# Side-chain replacements in a minibinder against a Ramlibacter host attachment protein

The surface covered by the binder, on a host attachment protein from Ramlibacter, comprised a strand, the proline-rich loop following it and part of a nearby helix. The binder was a 65-residue design with two helices.

Target sequence: MKPAWTLIANGTRARLLQQDAGAPMVILESFIHPVRPADGFAPGPSLFGDLEADWVRGHQHTEFARELAHLLEQEAQLEHYRSLTVFACCPFLGELLEEFGKATRARLAAAHDADLTGFTLSEIEERIAQELAANH

Starting binder: MTRKERKRQKLDRYYGYLTTFRARLNEAVRKGETQGLTPKQIADYQAFFRENIALVESELARLEQ

The two are predicted to dock like this:
């Protein structure tokens, strides 16, 4: 049986997790996409407050969402997972879901508005178990 | 793309991030003062780059295991 996958993400980092029946959850792959100043961009009075800085940050988050979505679509077409659960805070969750392809969408079991990227694996396992129990 | 090819691309990209962030950290005071930033604003930029350096170093360690 193909494994279940869980993606935890925000606009700058993500972890793709796999859980086989009867086994502990493991990190299959991790990703970072840190916000970078554009070439020639100088720091302003606020690190993230001016319009140009916000536009650059939003563009880089969209690029990250596409990177993750393309990977998940490729893996779905290769039949490497049967189901996908997503944890990410809005607005990044919405951006990510918009980028999902057809094969990924067909496997999407749940999407949750929560950023778990700062949690340990045991904390993530506990939180996922709570979400599954609440949905029954 | 294969997982091996993706790992190689990640390594190249992530080392590029380190180079950029370390350079920005090294120049933060000079560039910030030139642009009229307060000491607190400069410290906030330094903290931002230090956090990103730590993030990238942690991910490189995982990839190279």
């Amino acid at each position: 049986m193909k494994p279940a996958w869980t993606l935890i993400a925000n606009g700058t980092r993500a972890r793709l997790l796999q859980q086989d029946a009867g086994a502990p959850m493991v990190i299959l792959e991790s990703f970072i996409h840190p916000v970078r100043p554009a070439d020639g961009f100088a720091p302003g009075p606020s690190l993230f407050g001016d319009l140009e800085a916000d536009w650059v940050r939003g563009h880089q988050h969209t690029e990250f969402a596409r990177e993750l979505a393309h990977l998940l679509e490729q893996e779905a077409q290769l039949e490497h997972y049967r189901s996908l659960t997503v944890f990410a805070c809005c607005p990044f969750l919405g951006e990510l879901l918009e980028e999902f392809g057809k094969a990924t969408r067909a496997r999407l079991a749940a999407a949750h508005d929560a950023d778990l990227t700062g949690f340990t694996l045991s904390e993530i396992e506990e939180r996922i178990a709570q979400e599954l129990a609440a949905n029954h | 793309m294969t997982r091996k090819e993706r790992k190689r691309q990640k390594l190249d990209r992530y080392y590029g991030y380190l180079t950029t962030f370390r350079a920005r950290l090294n120049e933060a005071v000079r560039k910030g003062e030139t642009q009229g930033l307060t000491p607190k604003q400069i410290a906030d930029y330094q903290a931002f780059f230090r956090e990103n350096i730590a993030l990238v170093e942690s991910e490189l360690a995982r990839l190279e295991q």

All structures and binding changes described here were computed, and none was observed experimentally. Each design was built on and compared with the incumbent, the best design up to that point. Replacements were carried forward only where stated.

## Design 1. R3E

Binder Arg3, in helix 1, formed a salt bridge with target Glu29. With R3E introduced, predicted affinity fell sharply. No reliable bound arrangement emerged, possibly because an acid now faced an acid.

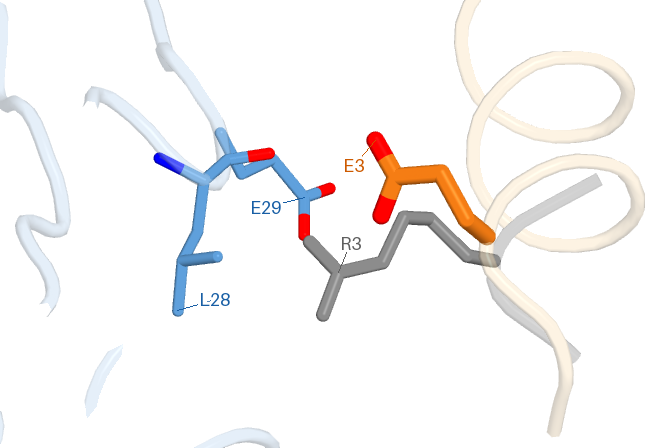
R3E near target Leu28 and Glu29, with the old side chain gray, the new one orange and target residues blue. In every panel, a dashed line is a polar contact in that particular model; a bond that most other predictions lack is treated as absent in the text.

## Design 2. E59Q

Binder Glu59, in helix 2, hydrogen-bonded to target Ser30 and lay against Ile32. E59Q disfavored binding in the model. Gln59 kept the Ile32 contact but lost the hydrogen bond, perhaps because an amide is a weaker acceptor than a carboxylate. New contacts with target Pro45 did not compensate.

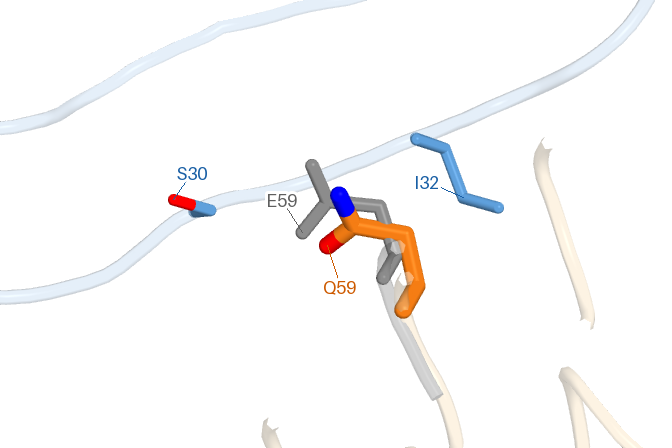
E59Q beside target Ser30 and Ile32.

## Design 3. R62V

Binder Arg62, late in helix 2, grazed target Ile27 and Ser30. Once R62V was made, the predicted interaction was preserved. Val62 made no persistent contact, suggesting that the arginine had contributed little.

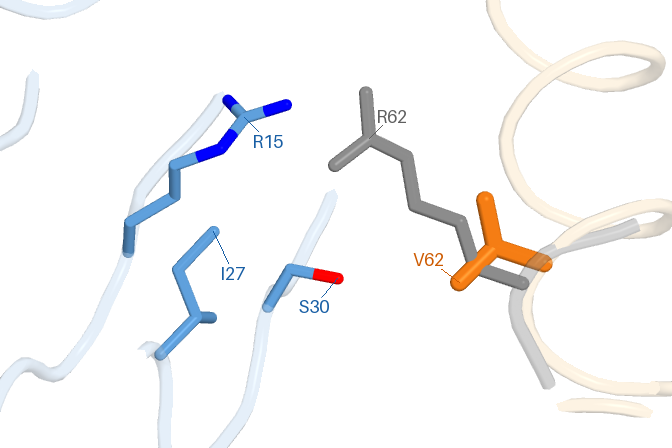
R62V with target Arg15, Ile27 and Ser30.

## Design 4. Y45L

Binder Tyr45, in helix 2, rested on target Leu47. Carrying Y45L, the binder formed a modelled interaction matching the incumbent's. Leu45 had no lasting partner, so this hydrophobic contact appeared dispensable.

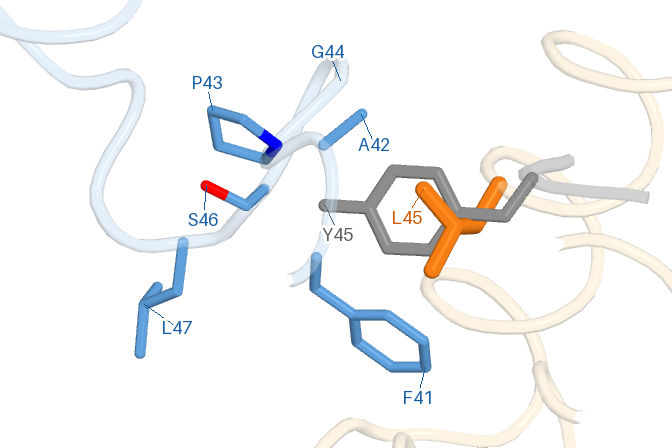
Y45L near the target stretch from Phe41 to Leu47.

## Design 5. R62M

Binder Arg62 lay at the fringe of target Ile27 and Ser30. With R62M introduced, computed affinity held steady. Met62 only brushed target Arg15 and Ser30. Binder Glu59 lost its hydrogen bond to Ser30, a loss perhaps offset by binder Asn52 meeting target Pro34.

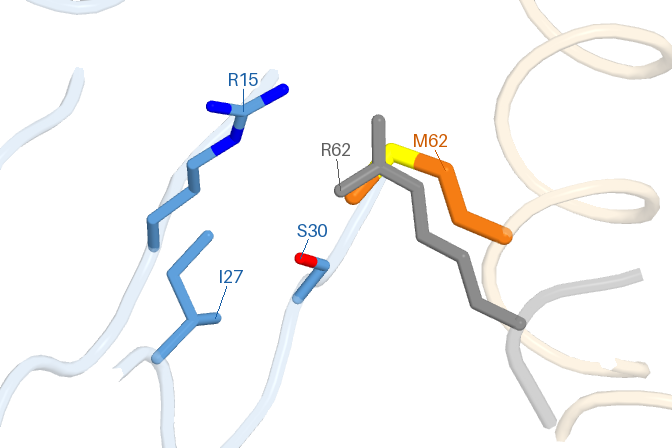
R62M with target Arg15, Ile27 and Ser30.

## Design 6. Q35M

Binder Gln35, at the far end of helix 1, scarcely reached target Ala42. Q35M favored predicted binding and was carried forward. Met35 settled against target Pro43, whose nonpolar ring probably suited a flexible hydrophobic side chain better than an amide.

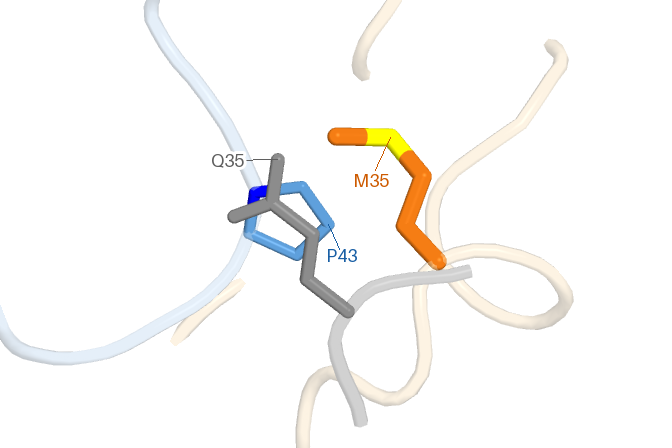
Q35M beside target Pro43, with the old binder laid onto the new pose.

## Design 7. R6Y

Binder Arg6, in helix 1, lay against target Glu29 and Leu71 and formed salt bridges with Glu29 and Glu75. Once R6Y was made, the modelled interaction was severely undermined. Tyr6 touched only Glu29, and binder Lys10 no longer packed against that residue. A neutral ring presumably could not replace a positive charge between two carboxylates.

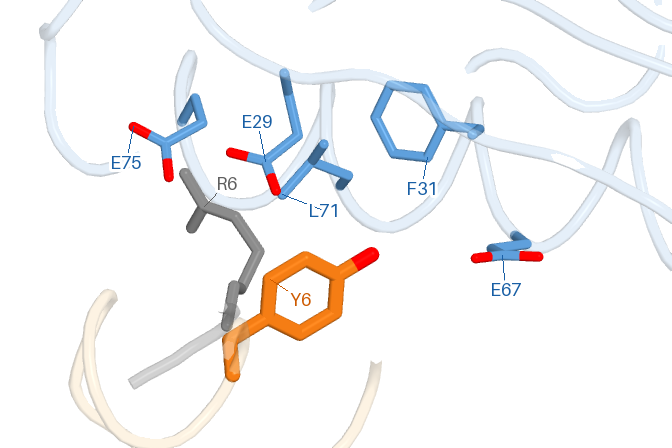
R6Y among target Glu29, Phe31, Glu67, Leu71 and Glu75.

## Design 8. Y17L

Binder Tyr17, in helix 1, leaned on target Pro34 and Arg36. Carrying Y17L, the binder was predicted to interact about as strongly as the incumbent. Leu17 lost both contacts, but binder Asn52 gained a possibly compensating hydrogen bond to the target Val35 backbone.

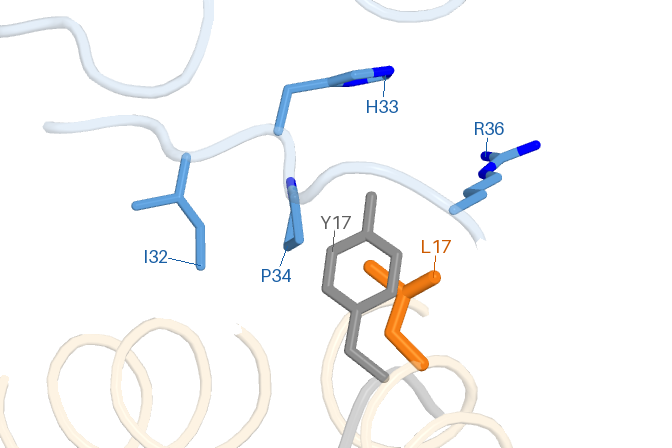
Y17L with target Ile32, His33, Pro34 and Arg36.

## Design 9. K10W/M35W

In helix 1, binder Lys10 formed a salt bridge with target Glu29, hydrogen-bonded to the Ser30 backbone and lay along Glu29 and Phe31. Binder Met35 touched target Pro43. With K10W/M35W introduced, predicted affinity fell steeply, and the binder could not be placed with confidence. Lost charge or added bulk may have been responsible, but neither replacement was tested alone.

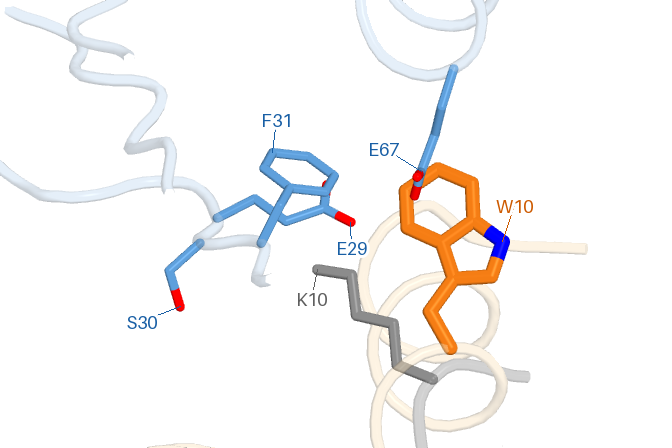
K10W near target Glu29, Ser30, Phe31 and Glu67, with the variant laid onto the earlier design's pose.

## Design 10. R62Y

Binder Arg62 made only glancing contact with target Ser30. R62Y favored binding in the model and joined Q35M in the incumbent. Tyr62 packed against Ser30, although binder Lys10 and Leu55 lost contact with target Phe31 and Arg13, respectively. A broad ring plausibly covered the strand better than arginine, valine or methionine had.

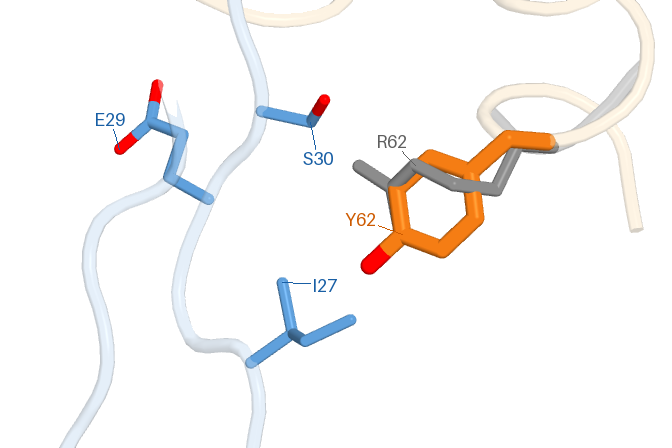
R62Y with target Ile27, Glu29 and Ser30.

## Design 11. F48H

Binder Phe48, in helix 2, contacted target Val35 and the target's own Phe48. Once F48H was made, the computed interaction remained comparable to the incumbent's. His48 kept only the aromatic partner, while binder Asn52 gained a hydrogen bond to the Val35 backbone, apparently an even exchange.

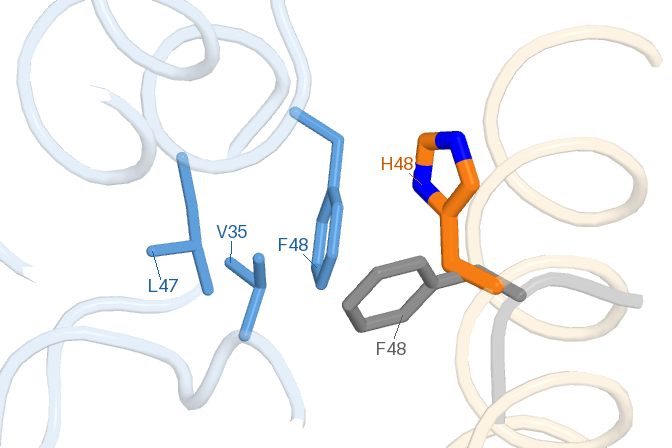
F48H with target Val35, Leu47 and Phe48.

## Design 12. R6Q

In the incumbent, binder Arg6 paired with target Glu29 and rested on Leu71. Carrying R6Q, the binder formed a far weaker predicted interaction. Gln6 held no stable contact, and packing shifted elsewhere, with binder Met35 moving from target Pro43 to Leu47. As with tyrosine, the missing positive charge was the likely cause.

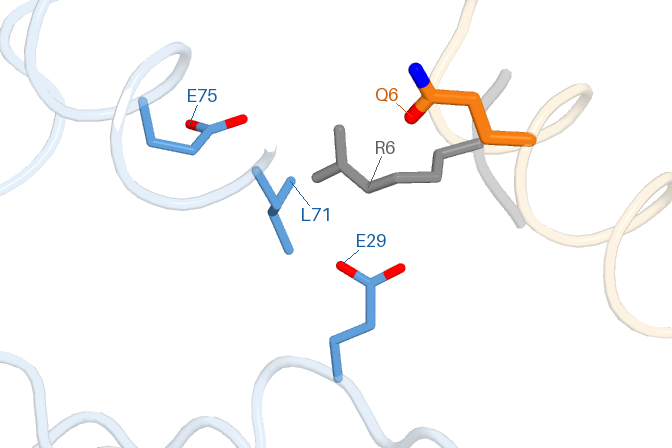
R6Q near target Glu29, Leu71 and Glu75.

## Design 13. T20E/F48H

Binder Thr20, in helix 1, had no regular partner, while binder Phe48 touched target Val35 and Phe48. With T20E/F48H introduced, predicted affinity rose, and both replacements were carried forward. Glu20 formed a salt bridge with target Arg36, and His48 packed against Val35 and hydrogen-bonded to its backbone. Binder Arg24 and Asn52 gained hydrogen bonds to the backbone of target Pro37 and Val35, respectively. Since F48H alone had been neutral, the gain probably depended on the new charge pair, alone or together with His48.

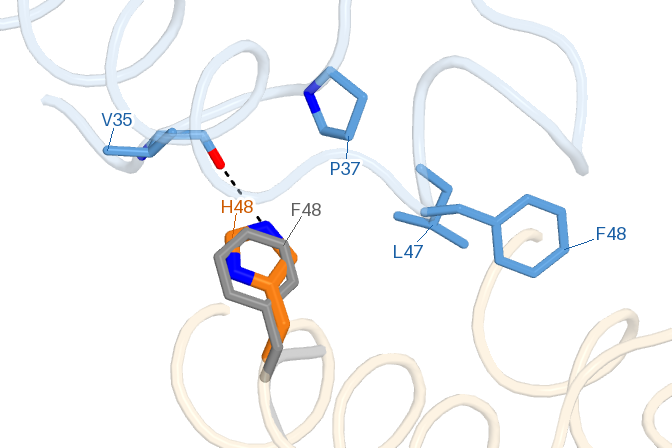
F48H with target Val35, Pro37, Leu47 and Phe48.

## Design 14. A28I

Binder Ala28, in helix 1, made no sustained target contact. A28I had a neutral influence on modelled binding. Ile28 likewise found no partner, and binder Arg24 let go of target Pro37 at no evident cost.

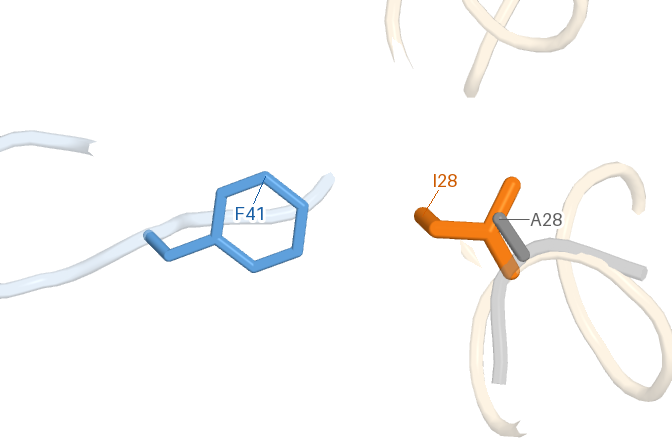
A28I near target Phe41.

## Design 15. V56P

Binder Val56, within helix 2, sat against target Ile32. Once V56P was made, the predicted interaction was undermined. Pro56 still touched Ile32, but binder His48 lost its hydrogen bond to target Val35, and binder Asn52 and Tyr62 lost packing with target Pro34 and Ser30. Proline lacks a backbone NH and may have distorted the helix carrying all three.

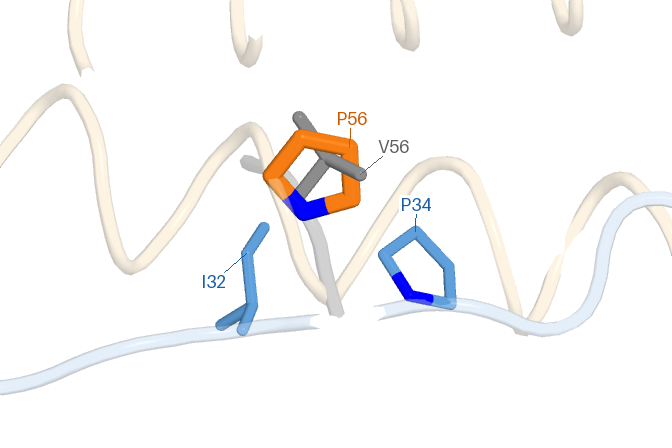
V56P with target Ile32 and Pro34.

## Design 16. R13Q/E20R

In helix 1, binder Arg13 and Glu20 formed salt bridges with target Glu67 and Arg36, respectively. Carrying R13Q/E20R, the binder formed a much weaker computed interaction than the incumbent. The pose shifted, leaving Gln13 unpartnered and Arg20 paired with target Asp54. Binder Tyr17 and Phe21 both lost target Arg36. Removal of either original bridge could have contributed, and the two effects were not separated.

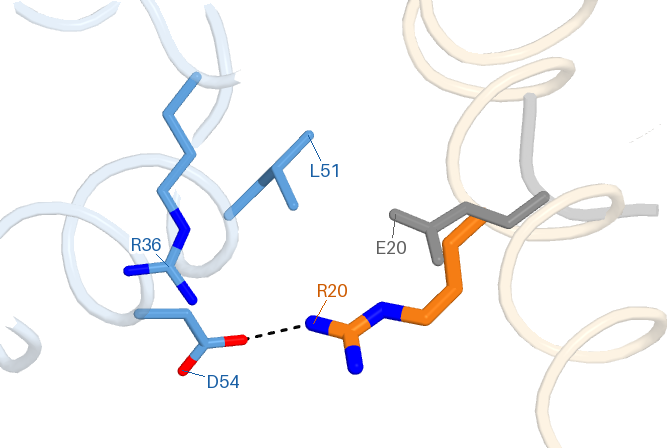
E20R with target Arg36, Leu51 and Asp54.

## Design 17. F49H

Binder Phe49, in helix 2, packed against target Pro37. With F49H introduced, predicted affinity was essentially unchanged. His49 kept the contact, suggesting that either flat ring could serve against the proline.

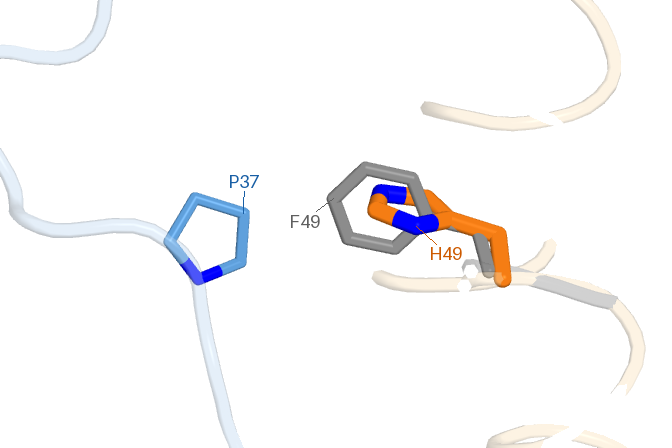
F49H beside target Pro37.

## The final design and the target's preferences

Design 13, carrying T20E/Q35M/F48H/R62Y, was the best overall. It was predicted to bind far better than the starting design, with a confidently modelled interface.

Final binder: MTRKERKRQKLDRYYGYLTEFRARLNEAVRKGETMGLTPKQIADYQAHFRENIALVESELAYLEQ

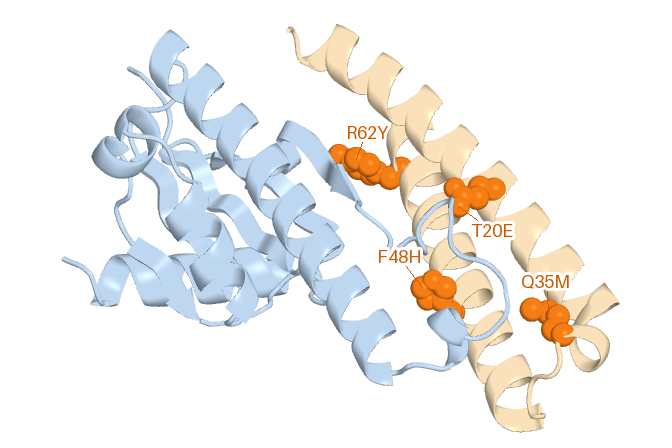
The final complex, with the target pale blue, the binder pale orange and side chains differing from the start as orange spheres.

The predictions favored matching the target's charges along helix 1. Binder Arg6 and Lys10 engaged the acidic patch around target Glu29, binder Arg13 met target Glu67, and binder Glu20 met target Arg36. The evidence was clearest for Arg6, since positions 10, 13 and 20 were changed only in double replacements.

Along the target strand, the predictions favored an acid at binder position 59 and tyrosine at 62, both facing Ser30, while binder Tyr14, Leu55 and Val56 covered Ile32. In the target loop, Pro43 appeared to prefer methionine to glutamine at binder position 35, Pro37 accepted either ring tried at 49, and the Val35 backbone offered hydrogen bonds to binder His48 and Asn52. Binder positions 17, 28 and 45 tolerated the aliphatic residues tried.

The predictions argued against an acid at binder position 3, neutral residues at 6, proline within helix 2, and paired replacements that removed the salt bridge at 10 or those at 13 and 20.